# Fitting an antibody to the acidic face of a PqqD family protein

A lone tyrosine sits at the start of a loop between two helices, with aspartates and glutamates crowded on either side. It belongs to our target, a PqqD family protein from an Omnitrophica bacterium, possibly one domain of the full protein. The binder is an antibody Fv with a heavy and a light chain. Nothing here is measured in a lab: both the structures and the effects of mutations are computed predictions.

Target: MSPDLFQAKISRNPKVAWQKIEDKIVAVHPEKRRIHIIYDSGVSIWEALAKPKRFEEIVDFILEDYEVGENIVNKDVGNFLKVLKDKELISLEE

Starting antibody: VH: QVQLVQSGAEVKKPGASVKVSCKASGYTFTNSYMHWVRQAPGQGLEYMGWIYFGIGETNYAQKFQGRVTMTRDTSISTVYMEVRRLRSDDTAVYYCATKVHRIRVWGQGTLVTVSS VL: DIVMTQSPSSLSASVGDRVTITCRASQNVRNRLHWYQHEPGKAPKLLIYAASKLAGGVTSRFSGSGSGTDFTLTISTLQPEDFATYYCLQTRFSQLTFGGGTKVDIK

The two are predicted to dock like this:
């Protein structure tokens, strides 16, 4: 049974090489050898994962920097984390 | 140091529009929200909405839906807030505000006076 | 929309007094509640964020407490520069909402 995104401890996938270039994150999945560009508010979510965090902790981190309402941040963070999971750029632990 | 500099005071007639600018300096606005707040004479602070500078996404308070438009020009680090169909109760000081590295920065305010 | 109710709407106090201002939210805002000080003609100044955290450069005479729906701002020993209007602001919900304000006047 796969860990639930909304309850797991989330971290950057350690096998992914990445670098911040200007205002974007360039990430390379070594096994799939695909390049992924993370930009805009996604950069802030990636930076929140400098240390492993649960979903609500990521939301709290974003809300400290973006005072726009928790319901909007929950939706945006959730959607972005699903994209990162599908691209295998993050790891989930229960 | 981060500064928000707003356009000057304006006098308008009822039914007209006003467009207030807010120029940021000393900061790159890539992942920033700009908020707009107003205060009518003798009244409290009233939240108007925000614009996300990166892609221009906006969220307006319900009271201002349909009358307020916020836009931005990334080449000059400037946001604009327009209020259409002005009424006398739109007379207020309008502020832009943003958060930079956990420090909140406010513009100096723009007085908009609506009178016949 | 959420309603933020401040009490009192105004008060008179002397230098040295302890001042307590309350804010009630119509819905649970957790700790997404902030306190601002405002003088007409100047930009608002953040005092307390996240219900209880002191903003940078703000004197420790100011403190905040509460969570959920009931919040308090306290000025332990009122000083001449503290005569202003104080606002709570909720940022849990996207239509950010100020309270009606509390004007603190000299007695």
């Amino acid at each position: 049974m796969s860990p639930d995104l909304f309850q797991a401890k989330i971290s950057r996938n350690p096998k992914v090489a990445w670098q911040k270039i200007e205002d974007k994150i360039v990430a390379v999945h070594p096994e799939k050898r695909r390049i992924h560009i993370i930009y805009d508010s996604g950069v802030s979510i990636w930076e929140a994962l400098a240390k492993p965090k649960r979903f609500e902790e990521i939301v709290d981190f974003i809300l400290e920097d973006y005072e726009v309402g928790e319901n909007i941040v929950n939706k945006d963070v959730g959607n972005f984390l699903k994209v990162l999971k599908d691209k295998e750029l993050i790891s989930l632990e229960e | 140091q981060v500064q928000l500099v707003q356009s000057g005071a304006e006098v308008k007639k009822p039914g007209a529009s006003v467009k207030v600018s807010c120029k940021a300096s000393g900061y790159t606005f890539t992942n920033s929200y700009m908020h707009w707040v107003r205060q009518a004479p003798g009244q409290g602070l009233e939240y108007m909405g925000w614009i996300y500078f990166g892609i221009g996404e906006t969220n307006y308070a319900q009271k201002f839906q349909g009358r307020v438009t916020m836009t931005r020009d990334t080449s000059i680090s400037t946001v604009y807030m327009e209020v259409r169909r002005l009424r006398s109760d739109d007379t207020a000081v309008y502020y832009c505000a943003t958060k930079v590295h956990r420090i909140r920065v406010w513009g100096q305010g723009t007085l908009v006076t609506v009178s016949s | 929309d959420i309603v933020m109710t401040q009490s009192p709407s105004s008060l008179s106090a002397s230098v040295g007094d302890r001042v307590t201002i309350t804010c009630r939210a119509s819905q649970n805002v957790r700790n997404r509640l902030h306190w601002y000080q405002h003088e007409p003609g100047k930009a608002p100044k953040l005092l307390i964020y996240a219900a209880s955290k002191l903003a940078g450069g703000v004197t420790s005479r100011f403190s905040g407490s509460g969570s959920g729906t009931d919040f308090t701002l306290t000025i332990s020993t009122l000083q001449p520069e503290d005569f202003a209007t104080y606002y709570c602001l909720q940022t849990r919900f996207s239509q950010l909402t100020f309270g009606g304000g509390t004007k603190v006047d000299i007695k």

Residues are numbered sequentially along each chain. Antibody residues are labelled heavy or light, and the rest are the target's. Each variant is compared with its parent, the best design up to that point. The first parent has no reliably predicted position on the target.

## 1. Heavy 52 and light 96

Heavy Tyr52 to Asn in CDR-H2, with light Leu96 to Thr in CDR-L3, ranks lower. Both side chains become smaller and more polar, but neither parent nor variant docks convincingly, so there are no contacts to explain the result.

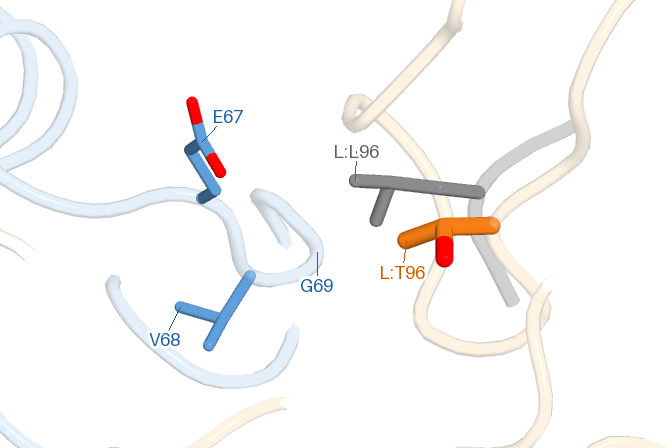
Light Leu96 to Thr near Glu67, Val68 and Gly69, with the old side chain gray, the new one orange and target residues blue. Dashes in these pictures mark polar contacts in a single prediction; the discussion ignores those that don't recur across predictions.

## 2. Heavy 52

Heavy Tyr52 to Arg is expected to enhance affinity. A defined complex appears, in which the arginine forms a salt bridge with Asp76 and a hydrogen bond to Ser41. A long, positive side chain suits this acidic surface and probably helps anchor the antibody. This variant becomes the parent.

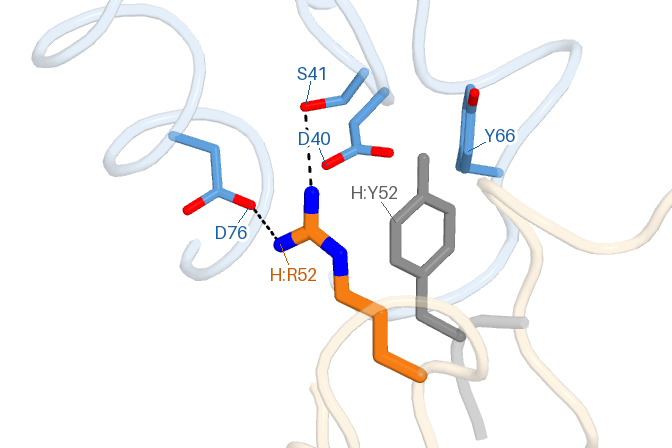
Heavy Tyr52 to Arg with Asp40, Ser41, Tyr66 and Asp76.

## 3. Heavy 99 and 102

With heavy Lys99 to Thr and heavy Arg102 to Ile, both in CDR-H3, predicted affinity decreases. In the parent, the lysine pairs with Glu67 and hydrogen-bonds to the Glu64 backbone, while the arginine pairs with the Glu64 side chain. The variant has no dependable placement, plausibly because both charges go at once.

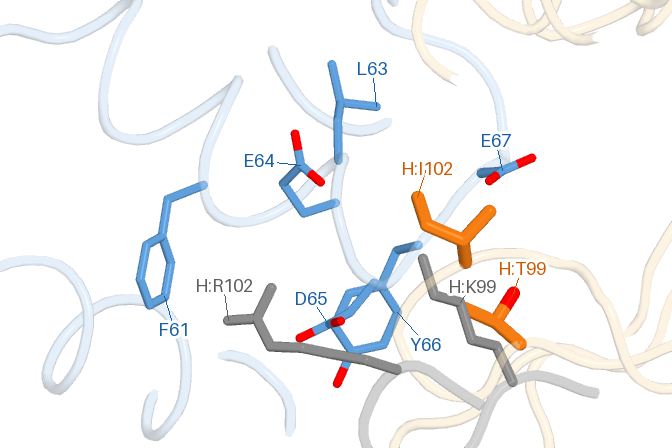
Heavy Lys99 to Thr and Arg102 to Ile beside Glu64, Asp65 and Glu67.

## 4. Light 91 and 94

Light Thr91 to Asn and light Ser94 to His together rank worse. These small CDR-L3 residues lie against Glu67 and Ile72 respectively, and the threonine's backbone bonds to that of Gly69. The replacements may fit the target loop poorly, though the variant's docking is too uncertain to show how.

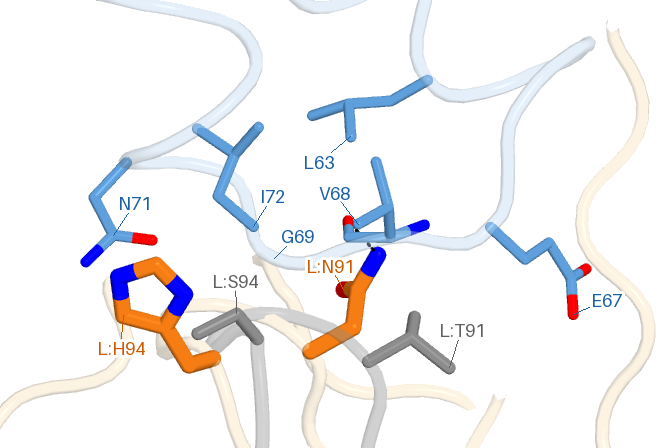
Light Thr91 to Asn and Ser94 to His near Glu67, Gly69 and Ile72.

## 5. Heavy 30 and 104, light 32 and 93

The combination of heavy Thr30 to Pro, heavy Arg104 to Leu, light Arg32 to Gln and light Phe93 to Asp ranks far lower. The threonine and phenylalanine only graze the target, but heavy Arg104 pairs with Glu67 and light Arg32 with Asp60. Removing those charges while adding an acid likely explains why the complex is no longer well defined.

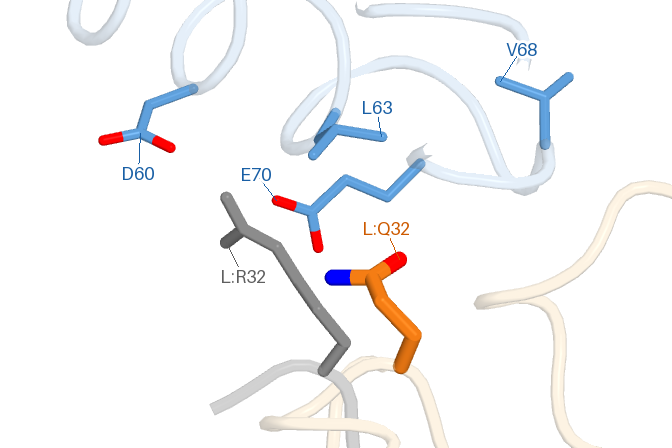
Light Arg32 to Gln near Asp60, Leu63 and Glu70.

## 6. Light 30

Light Arg30 to Lys in CDR-L1 leaves predicted affinity about unchanged. The arginine bridges to Asp60 and Glu70, whereas the lysine keeps only Glu70, so the Asp60 link seems dispensable from this position. The parent stays.

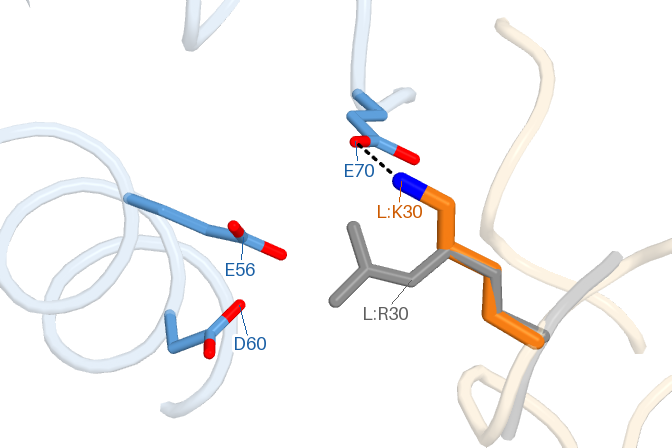
Light Arg30 to Lys with Glu56, Asp60 and Glu70.

## 7. Heavy 28 and 50, light 92

Heavy Thr28 to Pro, heavy Trp50 to Met and light Arg92 to Asn give a variant that is inferior by the score. In the parent, the threonine brushes Asp23, the tryptophan covers Val68 and Ile72, and the arginine holds Glu70 through both charge and backbone. The variant cannot be placed reliably. Losing the broad ring over a hydrophobic patch is one possible cause.

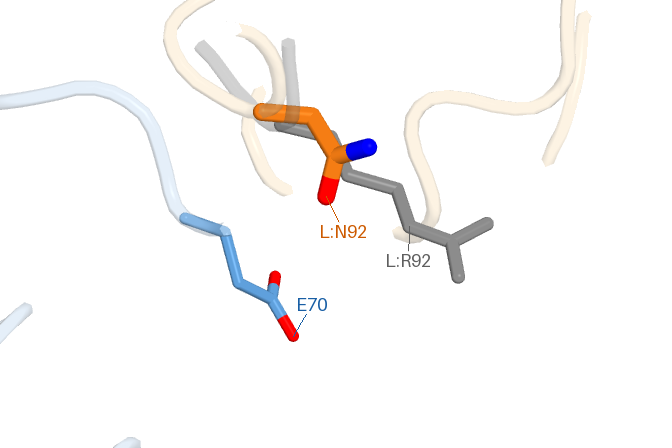
Light Arg92 to Asn beside Glu70.

## 8. Heavy 31 and 33, light 92

Heavy Asn31 to His, heavy Tyr33 to Phe and light Arg92 to Tyr rank level with the parent, which is retained. The histidine rests on Tyr39 and Asp40 without the asparagine's hydrogen bonds, and the phenylalanine still meets Tyr66 and Val68. Light Tyr92 gives up the Glu70 salt bridge but keeps the backbone bond and side-chain contact, suggesting that charge is optional there.

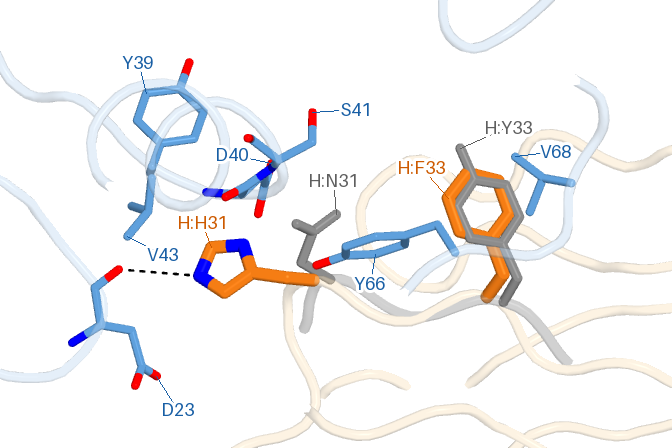
Heavy Asn31 to His and Tyr33 to Phe near Tyr39, Asp40, Tyr66 and Val68.

## 9. Heavy 29 and light 91

Predicted affinity increases with heavy Phe29 to Tyr and light Thr91 to Phe. Heavy 29 makes no lasting target contact in either form. Light Phe91 loses the backbone bond to Gly69 but reaches Leu63 as well as Glu67, and this added nonpolar contact is the likelier explanation. Nearby, light His34 gains a hydrogen bond to Glu67, and light Arg30 releases Asp60. Both mutations carry forward.

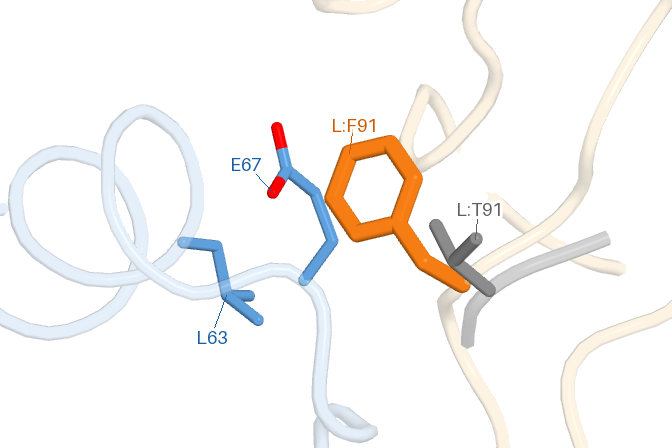
Light Thr91 to Phe against Leu63 and Glu67.

## 10. Heavy 33 and 104, light 91 and 93

Heavy Tyr33 to Leu, heavy Arg104 to Glu, light Phe91 to Leu and light Phe93 to Tyr are expected to reduce affinity sharply. No credible complex emerges. Ring contacts at Tyr66 and Leu63 are removed, but the leading suspect is heavy Glu104, which puts an acid where arginine engaged Glu67 and the Glu64 backbone.

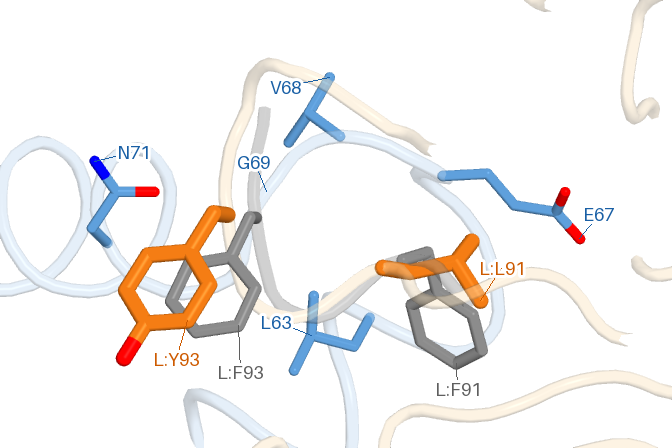
Light Phe91 to Leu and Phe93 to Tyr near Leu63, Glu67 and Gly69.

## 11. Light 94 and 96

The pair light Ser94 to Lys and light Leu96 to Val ranks lower. The parent's serine sits against Ile72 and its leucine against Glu67 and Val68, while the variant's position is unresolved. Lysine may be awkward beside a hydrophobic residue, and valine may be too short to reach the loop.

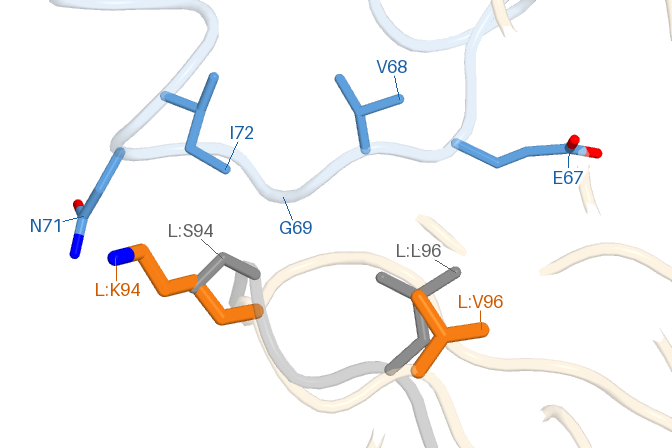
Light Ser94 to Lys and Leu96 to Val near Glu67, Val68 and Ile72.

## 12. Heavy 31 and 33, light 30

With heavy Asn31 to Asp, heavy Tyr33 to Ala and light Arg30 to His, predicted affinity increases greatly. The aspartate stays against Asp40 and hydrogen-bonds to Ser41, which heavy Arg52 releases. The histidine replaces a salt bridge to Glu70 with a hydrogen bond. The alanine only skims Val68, while heavy His35 now meets Glu67.

Removing the ring may let the target loop settle closer, but these contacts do not readily explain so large a gain. All three mutations enter the parent.

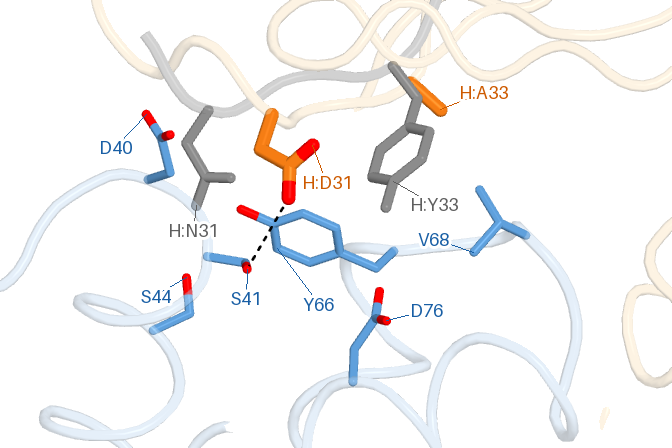
Heavy Asn31 to Asp and Tyr33 to Ala with Asp40, Ser41, Tyr66 and Val68.

## 13. Heavy 30, 57 and 99, light 49

Heavy Thr30 to His, heavy Glu57 to Tyr, heavy Lys99 to Val and light Tyr49 to Lys prove superior by the score. The histidine leans on Asp40 instead of hydrogen-bonding to it. Heavy Tyr57 has no steady contact, though it removes an acid. The valine sits against Asp65, giving up the lysine's bond to the Glu64 backbone.

Heavy Arg104 picks up that bond and also pairs with Asp65, as does light Lys49 from the framework. Heavy His101 gains a hydrogen bond to Asp23. Better-placed positive charge may be the benefit, and all four mutations are kept.

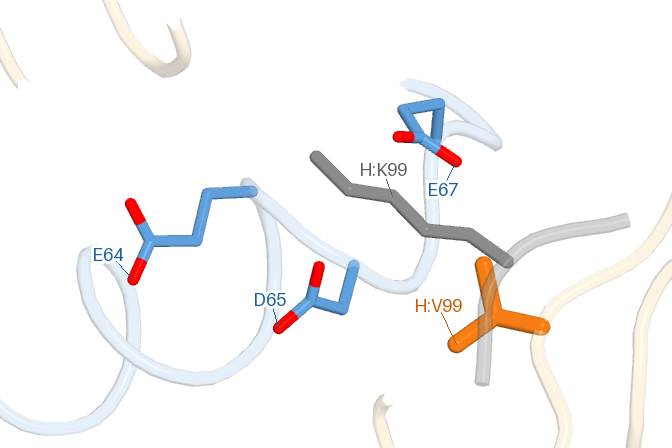
Heavy Lys99 to Val beside Glu64, Asp65 and Glu67.

## 14. Heavy 32 and 33, light 32

Heavy Ser32 to Tyr, heavy Ala33 to Tyr and light Arg32 to Phe rank far worse. The phenylalanine keeps Leu63 but loses the salt bridges to Asp60 and Glu70. Heavy Tyr32 finds no stable partner. Heavy Tyr33 reaches Val68 and Asp76, yet heavy Trp50 loses Val68 and heavy Asp31 loses Ser41, hinting that the extra bulk displaces useful contacts.

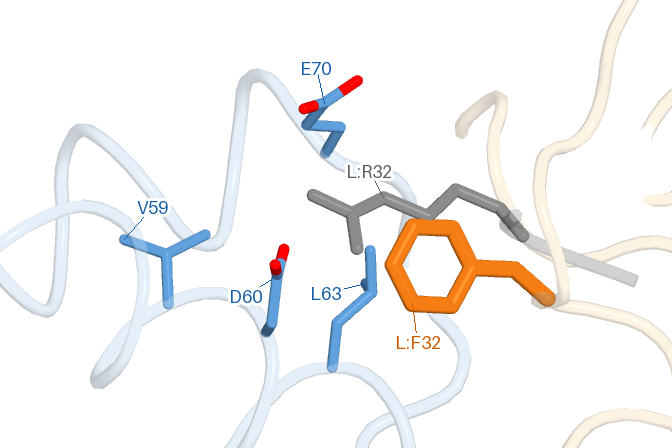
Light Arg32 to Phe near Asp60, Leu63 and Glu70.

## 15. Heavy 31 and 32, light 32

Predicted affinity decreases steeply with heavy Asp31 to Arg, heavy Ser32 to Tyr and light Arg32 to Phe. The new arginine pairs with Asp23 and Glu47 but approaches the like-charged Lys20, and heavy Tyr32 only grazes Tyr66. Light 32 again loses its salt bridges, while heavy His101 lets go of Asp23 and heavy Arg104 of Glu64 and Asp65. The two mutations shared with variant 14 are suspects, though neither is tested alone.

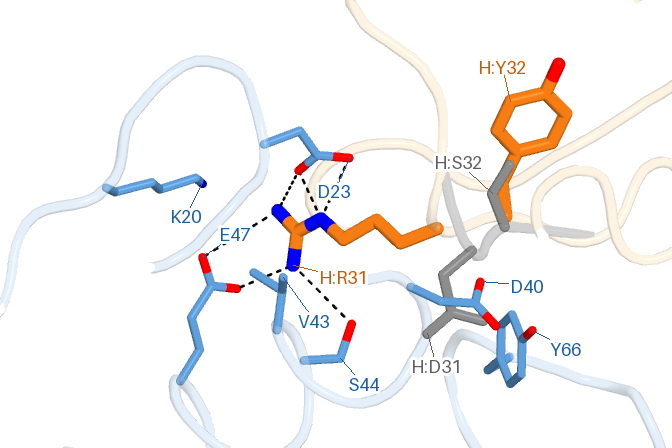
Heavy Asp31 to Arg and Ser32 to Tyr near Lys20, Asp23, Glu47 and Tyr66, with the old binder laid onto the new pose.

## The resulting design

The best design is variant 13, which also carries the mutations of variants 2, 9 and 12. It ranks far above the start and has a confidently predicted interface.

Final antibody: VH: QVQLVQSGAEVKKPGASVKVSCKASGYTYHDSAMHWVRQAPGQGLEYMGWIRFGIGYTNYAQKFQGRVTMTRDTSISTVYMEVRRLRSDDTAVYYCATVVHRIRVWGQGTLVTVSS VL: DIVMTQSPSSLSASVGDRVTITCRASQNVHNRLHWYQHEPGKAPKLLIKAASKLAGGVTSRFSGSGSGTDFTLTISTLQPEDFATYYCLQFRFSQLTFGGGTKVDIK

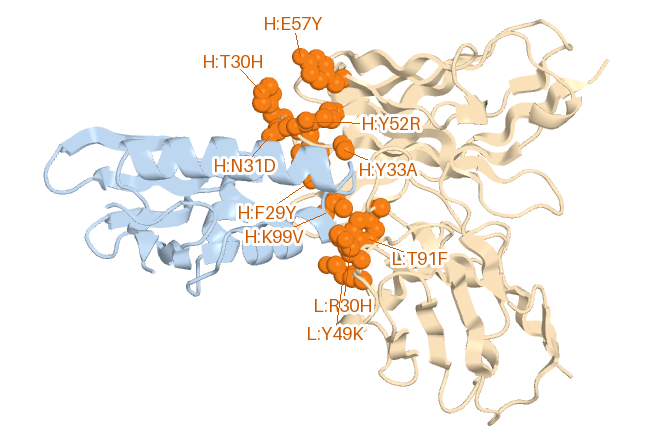
The final complex, with the target pale blue, the antibody pale orange and side chains that differ from the start as orange spheres.

## What this target wants

The predictions favor positive side chains aimed at particular acids. Heavy Arg52 meets Asp76 and is the only gain traced to a single mutation. Heavy Arg102, heavy Arg104, light Lys49 and light Lys53 serve the Glu64, Asp65 and Glu67 cluster, while light Arg32 spans Asp60 and Glu70. Charge looks less necessary at light 30, light 92 and heavy 99.

Between the acids, the favored design has aromatic rings at heavy 50, over Val68 and Ile72, and at light 91, over Leu63. Light Leu96 lies against Glu67. Small residues occupy heavy 32, heavy 33 and light 94, and heavy Asp31 bonds to Ser41.

The predictions argue against removing arginine from light 32 or heavy 104, or adding bulk at heavy 32 or light 94, although each of these changes comes with other mutations. Positive charge also needs the right setting: the variants that put it beside Ile72 or Lys20 both rank lower.